# Design review of a minibinder against ThiS

This site on the sulfur carrier protein ThiS, from Actinomycetota, poses a problem of mixed chemistry. Its strands expose small and branched hydrocarbon side chains, bordered by arginines, glutamates and a glycine-containing loop. A binder has to cover the nonpolar surface while compensating any polar groups it takes away from water.

Target sequence: MRVVLNGDDTQFDDGATVRNVIDALALPAEGRGVAVAVDAEVVPRGQWESTILQEGARVEVLRAIQGG

Starting binder, 77 residues: MSKIERIRERLARFLQKKFKEEGLDDDDEAQAQLELQLKVLIEKAKKMAGKSEEEIVNLLKKKAERTVKMLKEAKEQ

In silico complex, binder last:
């Protein structure tokens, strides 16, 4: 299954969730301070495990950066 | 200042006000959610070239309010 992650084509298993994509990024602090949108709709952390991605989904991940 | 830049500033101010009103403005995740929502709204605004600045801002404020309500409900769980 193809996912466009921050503008880059990325491959995930069929049925992958937003949680699976976030875990693959290996973000520091277990992804704290991270916001996610799927196809231009923000997905809160509590819904990452239940949000199943479709073929060609556009996923944007943004991390708050303090102090620049 | 361009039309898109004016829209961005108006939406940013609106989002910050709404996040504060709903108690969503005091951690790093909330800040990331605000910035991402603003980015998403600006991309939508760029696709509304045939609408006036006022129409665009009004439509996108309504979308922003729905998102803020969703985020508040998710935080309360």
């Amino acid at each position: 299954m193809r996912v466009v992650l921050n503008g880059d084509d990325t491959q995930f298993d069929d049925g992958a969730t937003v949680r699976n994509v976030i875990d693959a990024l290996a973000l520091p602090a277990e992804g704290r301070g991270v916001a996610v949108a799927v196809d231009a709709e923000v997905v809160p952390r509590g819904q990452w495990e239940s949000t199943i991605l479709q073929e060609g989904a556009r996923v944007e991940v943004l991390r708050a950066i303090q102090g620049g | 200042m361009s039309k898109i830049e004016r829209i961005r500033e108006r939406l940013a101010r609106f989002l910050q006000k709404k996040f504060k009103e709903e108690g969503l403005d005091d951690d790093d995740e909330a800040q990331a959610q605000l910035e991402l929502q603003l980015k998403v709204l600006i991309e939508k605004a760029k696709k509304m070239a045939g609408k006036s600045e006022e129409e665009i801002v009004n439509l996108l404020k309504k979308k922003a309010e729905r998102t803020v309500k969703m985020l508040k409900e998710a935080k309360e769980q």

All structures and binding outcomes described here came from computation rather than measurement. Each variant was made from the current lead, initially the starting binder, which met the target with helices 2 and 3. All changes were in the binder, and target residues are marked ThiS.

Variant 1. The changes were p.Glu29Ile, p.Glu35Ile and p.Leu71Tyr. Glu29 had formed a salt bridge with ThiS Arg45, while Glu35 touched ThiS Leu62 and Leu71 touched ThiS Pro44. The set was predicted to impair binding severely and was dropped. No reliable binding arrangement emerged. Losing the salt bridge was a plausible cause, though it was not tested alone.

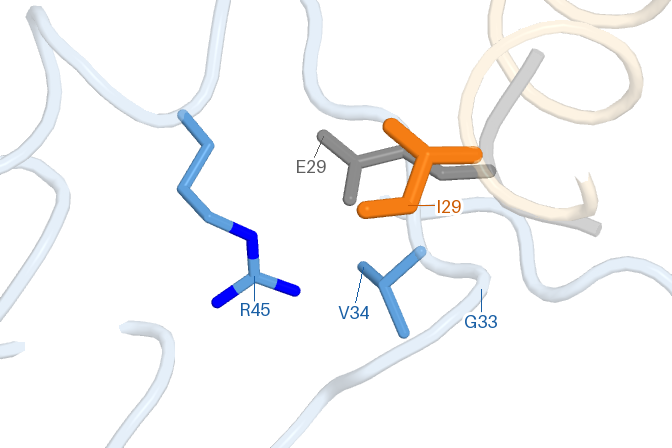
The p.Glu29Ile change on the earlier pose, with the old side chain gray, the new one orange, and ThiS Gly33, Val34 and Arg45 blue. The close-ups each come from a single predicted structure, whose polar contacts are dashed; the description keeps to bonds found in a majority of the models.

Variant 2. This combined p.Glu29Asp, p.Leu36Gln and p.Ala74Leu. Glu29 had paired with ThiS Arg45, Leu36 had covered ThiS Ala35, Val36, Ala37 and Leu62, and Ala74 had met ThiS Pro44. The variant was inferior by the score and was set aside. Its placement was uncertain, perhaps because a polar amide suited the nonpolar strand surface poorly.

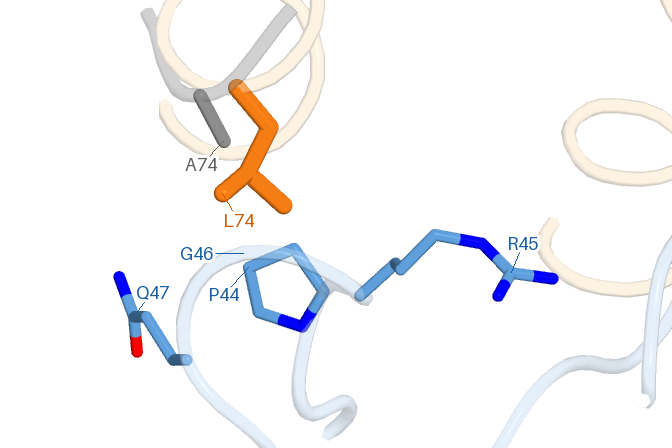
The p.Ala74Leu change, overlaid on the earlier pose near ThiS Pro44 and Arg45.

Variant 3. Helix 2 received p.Asp28Leu, p.Glu29Asp and p.Gln33Ala. Asp28 had hydrogen-bonded to ThiS Gln66, Glu29 had paired with ThiS Arg45, and Gln33 had rested on ThiS Ala35. The modelled interaction got stronger, and this became the current lead. Asp29 kept the salt bridge and added hydrogen bonds to the backbone of ThiS Gly33 and Val34, suggesting that the shorter acid fitted better. Leu28 met ThiS Gly33, while Ala33 only grazed ThiS Ala35.

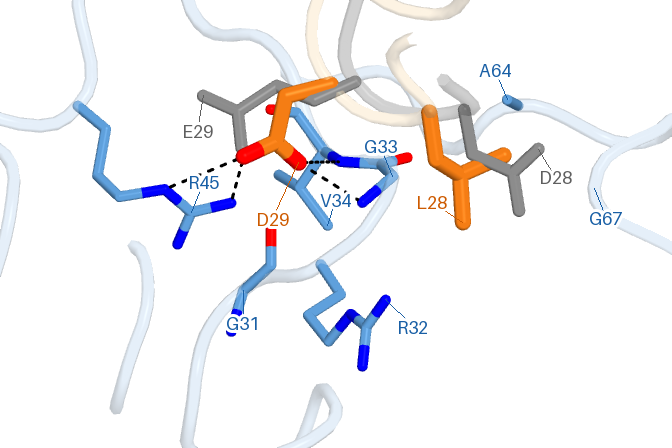
The p.Glu29Asp and p.Asp28Leu changes with ThiS Gly33, Val34 and Arg45.

Variant 4. The changes p.Ala32Ile and p.Leu36Tyr enlarged two central residues. Ala32 had touched ThiS Gly33, Val34, Ala35 and Ala64, and Leu36 had covered the strand surface. Together they were predicted to impair binding and were not kept. Ile32 reached ThiS Leu62 and Arg63, and Tyr36 reached ThiS Ala40 and Glu60, but binder Lys39 lost its salt bridge to ThiS Glu60. The added bulk probably shifted the helix.

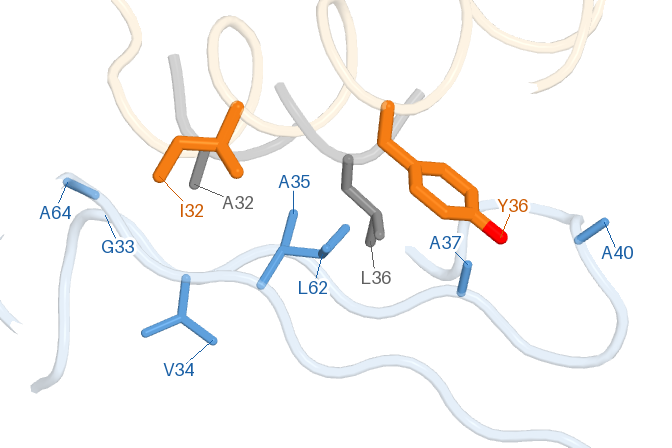
The p.Ala32Ile and p.Leu36Tyr changes with ThiS Ala35, Ala37 and Leu62.

Variant 5. This carried p.Glu9Asn, p.Glu35Gln and p.Val40Leu. Glu9 had made no lasting target contact, Glu35 had touched ThiS Leu62, and Val40 had touched ThiS Ala40. Superior by the score, it became the current lead. The new residues kept the same partners and Asp29 lost its bond to ThiS Val34, so the contacts did not explain the gain. A neutral amide may have been easier to hold against leucine than an acid.

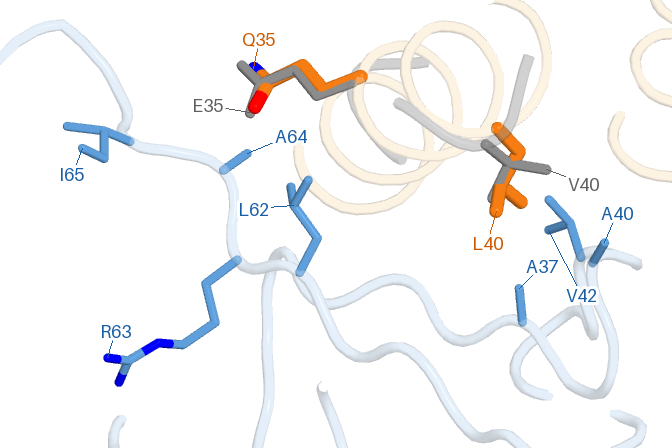
The p.Glu35Gln and p.Val40Leu changes with ThiS Ala40 and Leu62.

Variant 6. Next came p.Leu28Ile, p.Lys63Ser and p.Ala74Ile. Leu28 had contacted ThiS Gly33, Ala64 and Gln66, Lys63 had paired with ThiS Glu41, and Ala74 had met ThiS Pro44. The modelled interaction weakened, so the current lead stayed. Ile74 still met the proline, but Ile28 lost ThiS Gln66 and Ser63 had no stable partner. The missing salt bridge likely contributed.

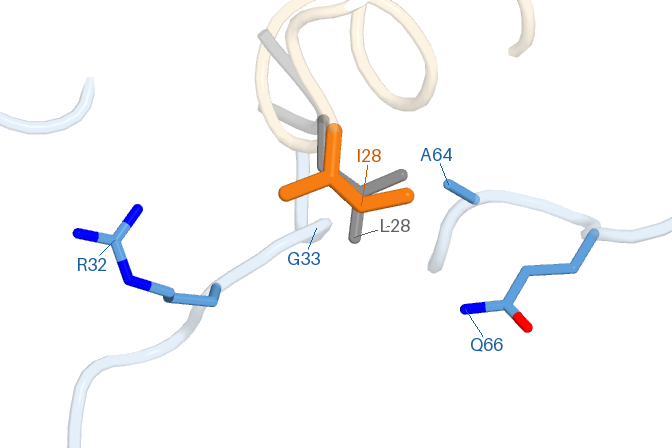
The p.Leu28Ile change with ThiS Gly33, Ala64 and Gln66.

Variant 7. The changes were p.Ala33Lys, p.Gln37Ser and p.Met70Ile. Ala33 and Gln37 had brushed ThiS Ala35 and Val42, respectively, while Met70 lay against ThiS Val42 and Pro44. Predicted binding was essentially unchanged, and the variant was not adopted. Lys33 engaged ThiS Ala35 and Asp29 regained its bond to ThiS Val34, but Ile70 kept only the proline and Leu28 lost its contacts. Gains and losses may have cancelled.

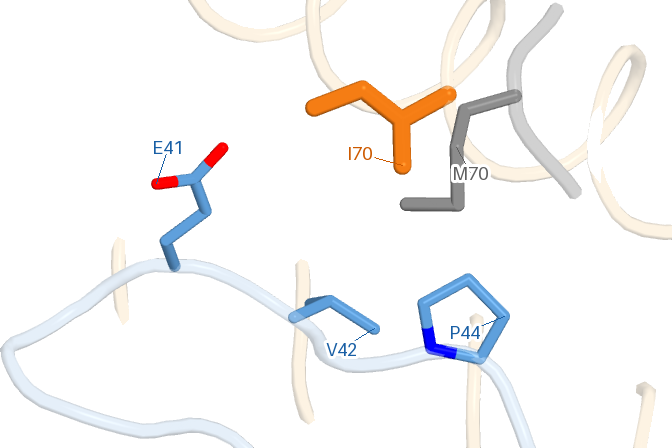
The p.Met70Ile change with ThiS Glu41, Val42 and Pro44.

Variant 8. This joined p.Leu28Phe, p.Lys39Arg and p.Leu40Pro. Leu28 had touched ThiS Gly33, Ala64 and Gln66, Lys39 had paired with ThiS Glu60, and Leu40 had met ThiS Ala40. It was far inferior by the score and was discarded. The binder could not be placed dependably. Proline, which lacks a backbone amide hydrogen, may have disrupted helix 2.

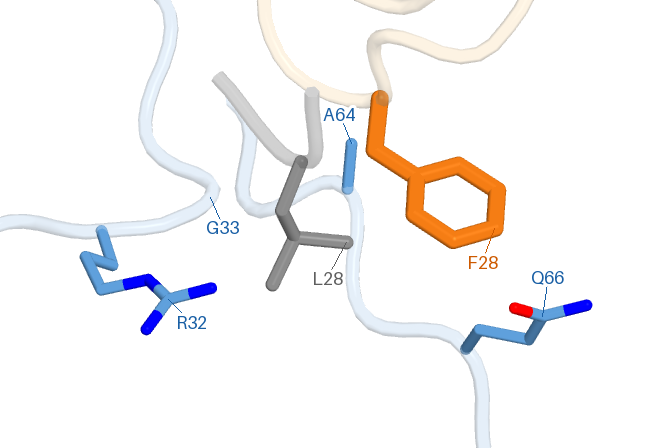
The p.Leu28Phe change with ThiS Arg32, Gly33, Ala64 and Gln66.

Variant 9. The set comprised p.Ile42Val, p.Lys44Met and p.Lys63Arg. Of the old residues, only Lys63 had a consistent target partner, ThiS Glu41. These changes were predicted to improve binding and were carried forward. Arg63 kept the salt bridge and added a hydrogen bond to the backbone of ThiS Ala40, a residue that Met44 lightly touched. Arginine's broad guanidinium group probably helped by serving both partners.

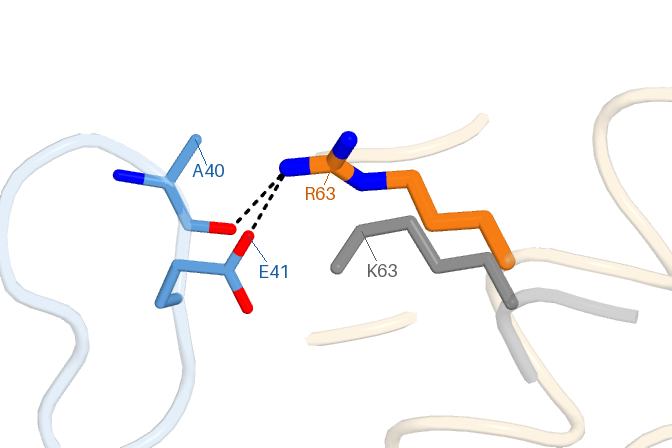
The p.Lys63Arg change with ThiS Ala40 and Glu41.

Variant 10. Helix 2 took p.Leu28Ile, p.Ala33Arg and p.Leu40Tyr. Leu28 had leaned on ThiS Arg32, Ala33 had skimmed ThiS Ala35 and Val42, and Leu40 had met ThiS Ala40. The modelled interaction became much weaker, and the changes were dropped. Arg33 made fuller contact and Tyr40 extended to ThiS Ala37 and Glu60. However, Arg63 lost its backbone bond, and Thr67 and Met70 left ThiS Val42, suggesting that the larger residues displaced helix 3.

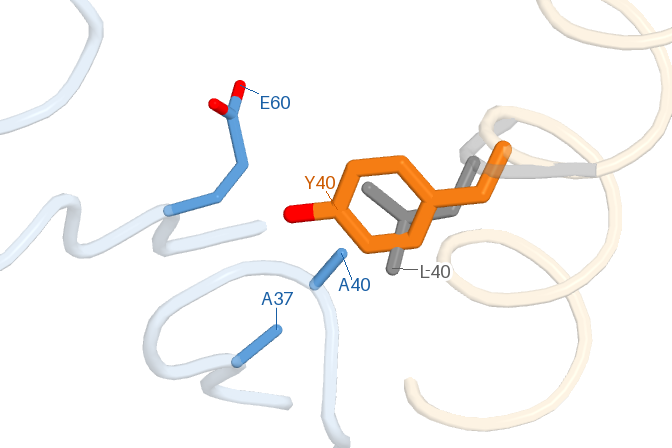
The p.Leu40Tyr change with ThiS Ala37, Ala40 and Glu60.

Variant 11. This combined p.Asp29Asn, p.Leu40Phe and p.Ala74Ser. Asp29 had bound ThiS Arg45 and the backbone of ThiS Gly33 and Val34, Leu40 had met ThiS Ala40, and Ala74 had met ThiS Pro44. By the score it was far inferior, leaving the current lead in place. Asn29 kept the backbone bonds without the salt bridge, Phe40 spread to ThiS Ala37 and Glu60, and Ser74 scarcely reached the proline. The lost charge may have mattered, despite a new salt bridge from binder Glu43 to ThiS Arg58.

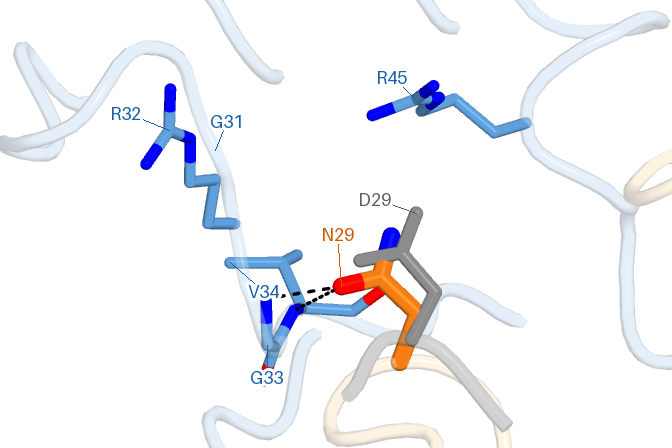
The p.Asp29Asn change with ThiS Gly33, Val34 and Arg45.

Variant 12. The changes p.Gln31Leu and p.Gln37Leu replaced glutamines in marginal contact with ThiS Ala64 and Val42, respectively. The modelled interaction strengthened, making this the current lead. Leu31 settled against ThiS Ala64, whereas Leu37 had no persistent target contact. Added nonpolar contact at position 31 was therefore the likelier explanation.

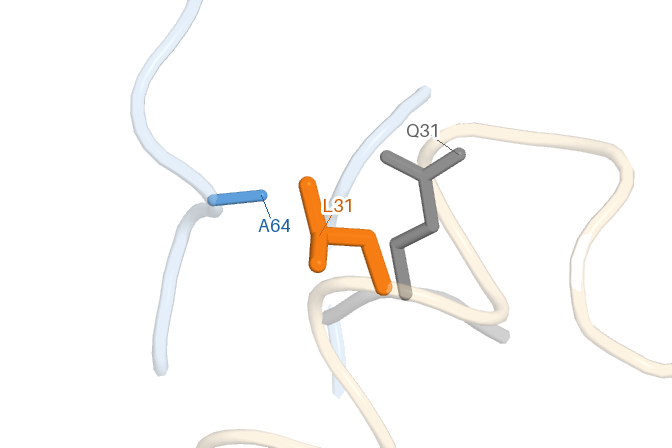
The p.Gln31Leu change with ThiS Ala64.

Variant 13. This carried p.Ala32Ser, p.Ala33Glu and p.Leu36Met. Ala32 and Leu36 had together covered ThiS Gly33 through Ala37, Leu62 and Ala64, while Ala33 just reached ThiS Ala35. The combination was predicted to impair binding greatly and was rejected. No trustworthy complex emerged. Polar groups and a more flexible side chain may have suited this nonpolar center poorly.

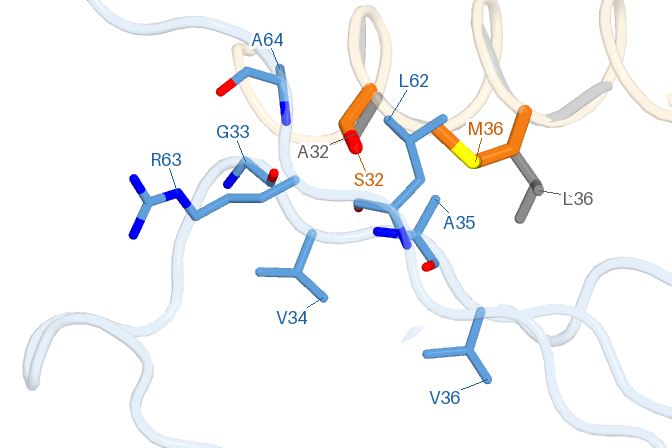
The p.Leu36Met and p.Ala32Ser changes, overlaid on the earlier pose near ThiS Val34, Ala35 and Leu62.

Variant 14. The changes were p.Leu40Ile, p.Met44Gln and p.Leu71Arg. Leu40 and, faintly, Met44 had touched ThiS Ala40, while Leu71 had grazed ThiS Val42 and Pro44. A much weaker modelled interaction ruled the variant out. Ile40 and Gln44 kept those contacts, but Arg71 had no steady partner and Met70 lost ThiS Val42 and Pro44. Although binder Arg66 gained a salt bridge to ThiS Glu41, the added charge may have loosened the nonpolar contacts of helix 3.

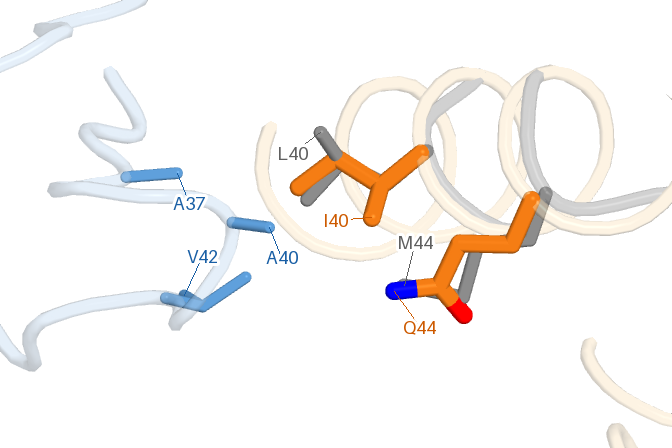
The p.Leu40Ile and p.Met44Gln changes with ThiS Ala37, Ala40 and Val42.

Variant 15. This brought together p.Leu40Glu, p.Leu71Ile and p.Gln77Met. Leu40 had met ThiS Ala40, Leu71 had brushed ThiS Val42 and Pro44, and Gln77 had lacked a regular partner. The result was far inferior by the score and was not retained. Its binding geometry was unresolved. An acid facing a nonpolar patch near ThiS Glu60 was a plausible liability.

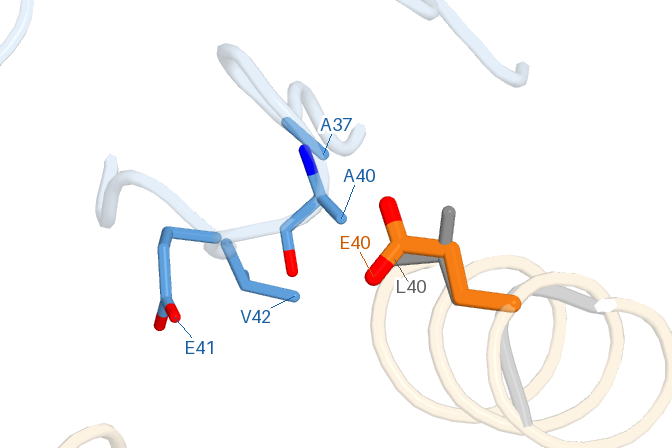
The p.Leu40Glu change, overlaid on the earlier pose near ThiS Ala37, Ala40 and Glu41.

Variant 16. Helix 2 received p.Asp29Glu, p.Ala32Gly and p.Gln35Ala. Asp29 had bound ThiS Arg32, Arg45 and the nearby backbone, Ala32 had sat against ThiS Gly33 through Ala35 and Ala64, and Gln35 had touched ThiS Leu62. The changes were predicted to impair binding sharply and were dropped. Glu29 kept ThiS Arg45 but lost the other polar bonds, Gly32 made only faint contacts, and Leu31 left ThiS Ala64. Ala35 still met ThiS Leu62, so the longer acid and helix-destabilizing glycine were the likelier causes.

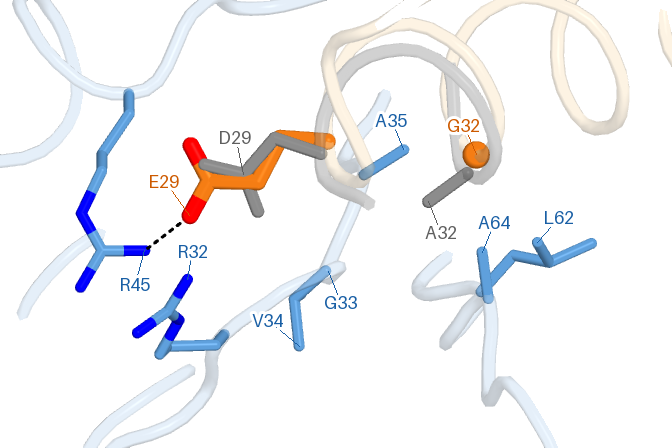
The p.Asp29Glu and p.Ala32Gly changes with ThiS Arg32, Gly33, Val34 and Arg45.

The best design was variant 12, which accumulated the changes of variants 3, 5, 9 and 12. It was far superior to the start by the score, and its interface was predicted with confidence.

Final sequence: MSKIERIRNRLARFLQKKFKEEGLDDDLDALAALQLLLKLLVEMAKKMAGKSEEEIVNLLKKRAERTVKMLKEAKEQ

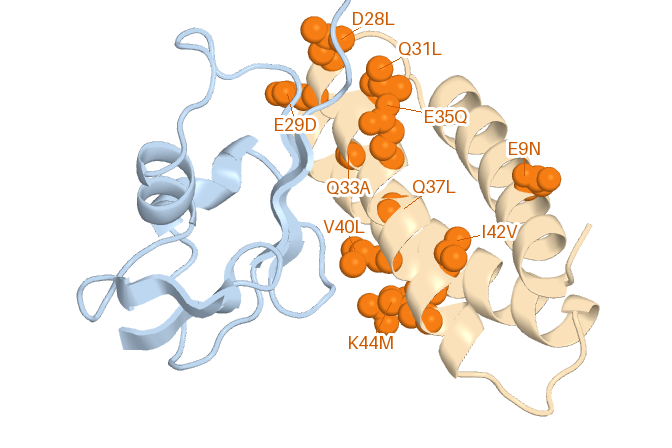
The final complex, with ThiS pale blue, the binder pale orange, and side chains that differ from the start as orange spheres.

The predictions favored a closely fitted nonpolar center on helix 2: small Ala32 and aliphatic Leu36 over the ThiS strands, flanked by Leu28, Leu31, neutral Gln35 and Leu40. On helix 3, Thr67, Met70 and Ala74 covered ThiS Val42 and Pro44. At the rim they favored complementary charges, with Asp29 facing ThiS Arg32 and Arg45, Lys39 facing ThiS Glu60, and Arg63 facing ThiS Glu41. Asp29 and Arg63 also bonded to the target's backbone.

Because changes always came in groups, individual preferences remained inferences. Within that limit, the predictions argued against removing the charge at binder position 29 or 63, replacing Ala32 or Leu36, or exchanging Leu40 for proline, glutamate, isoleucine or an aromatic residue. Larger side chains in the center often gained local contacts while the binder lost others elsewhere.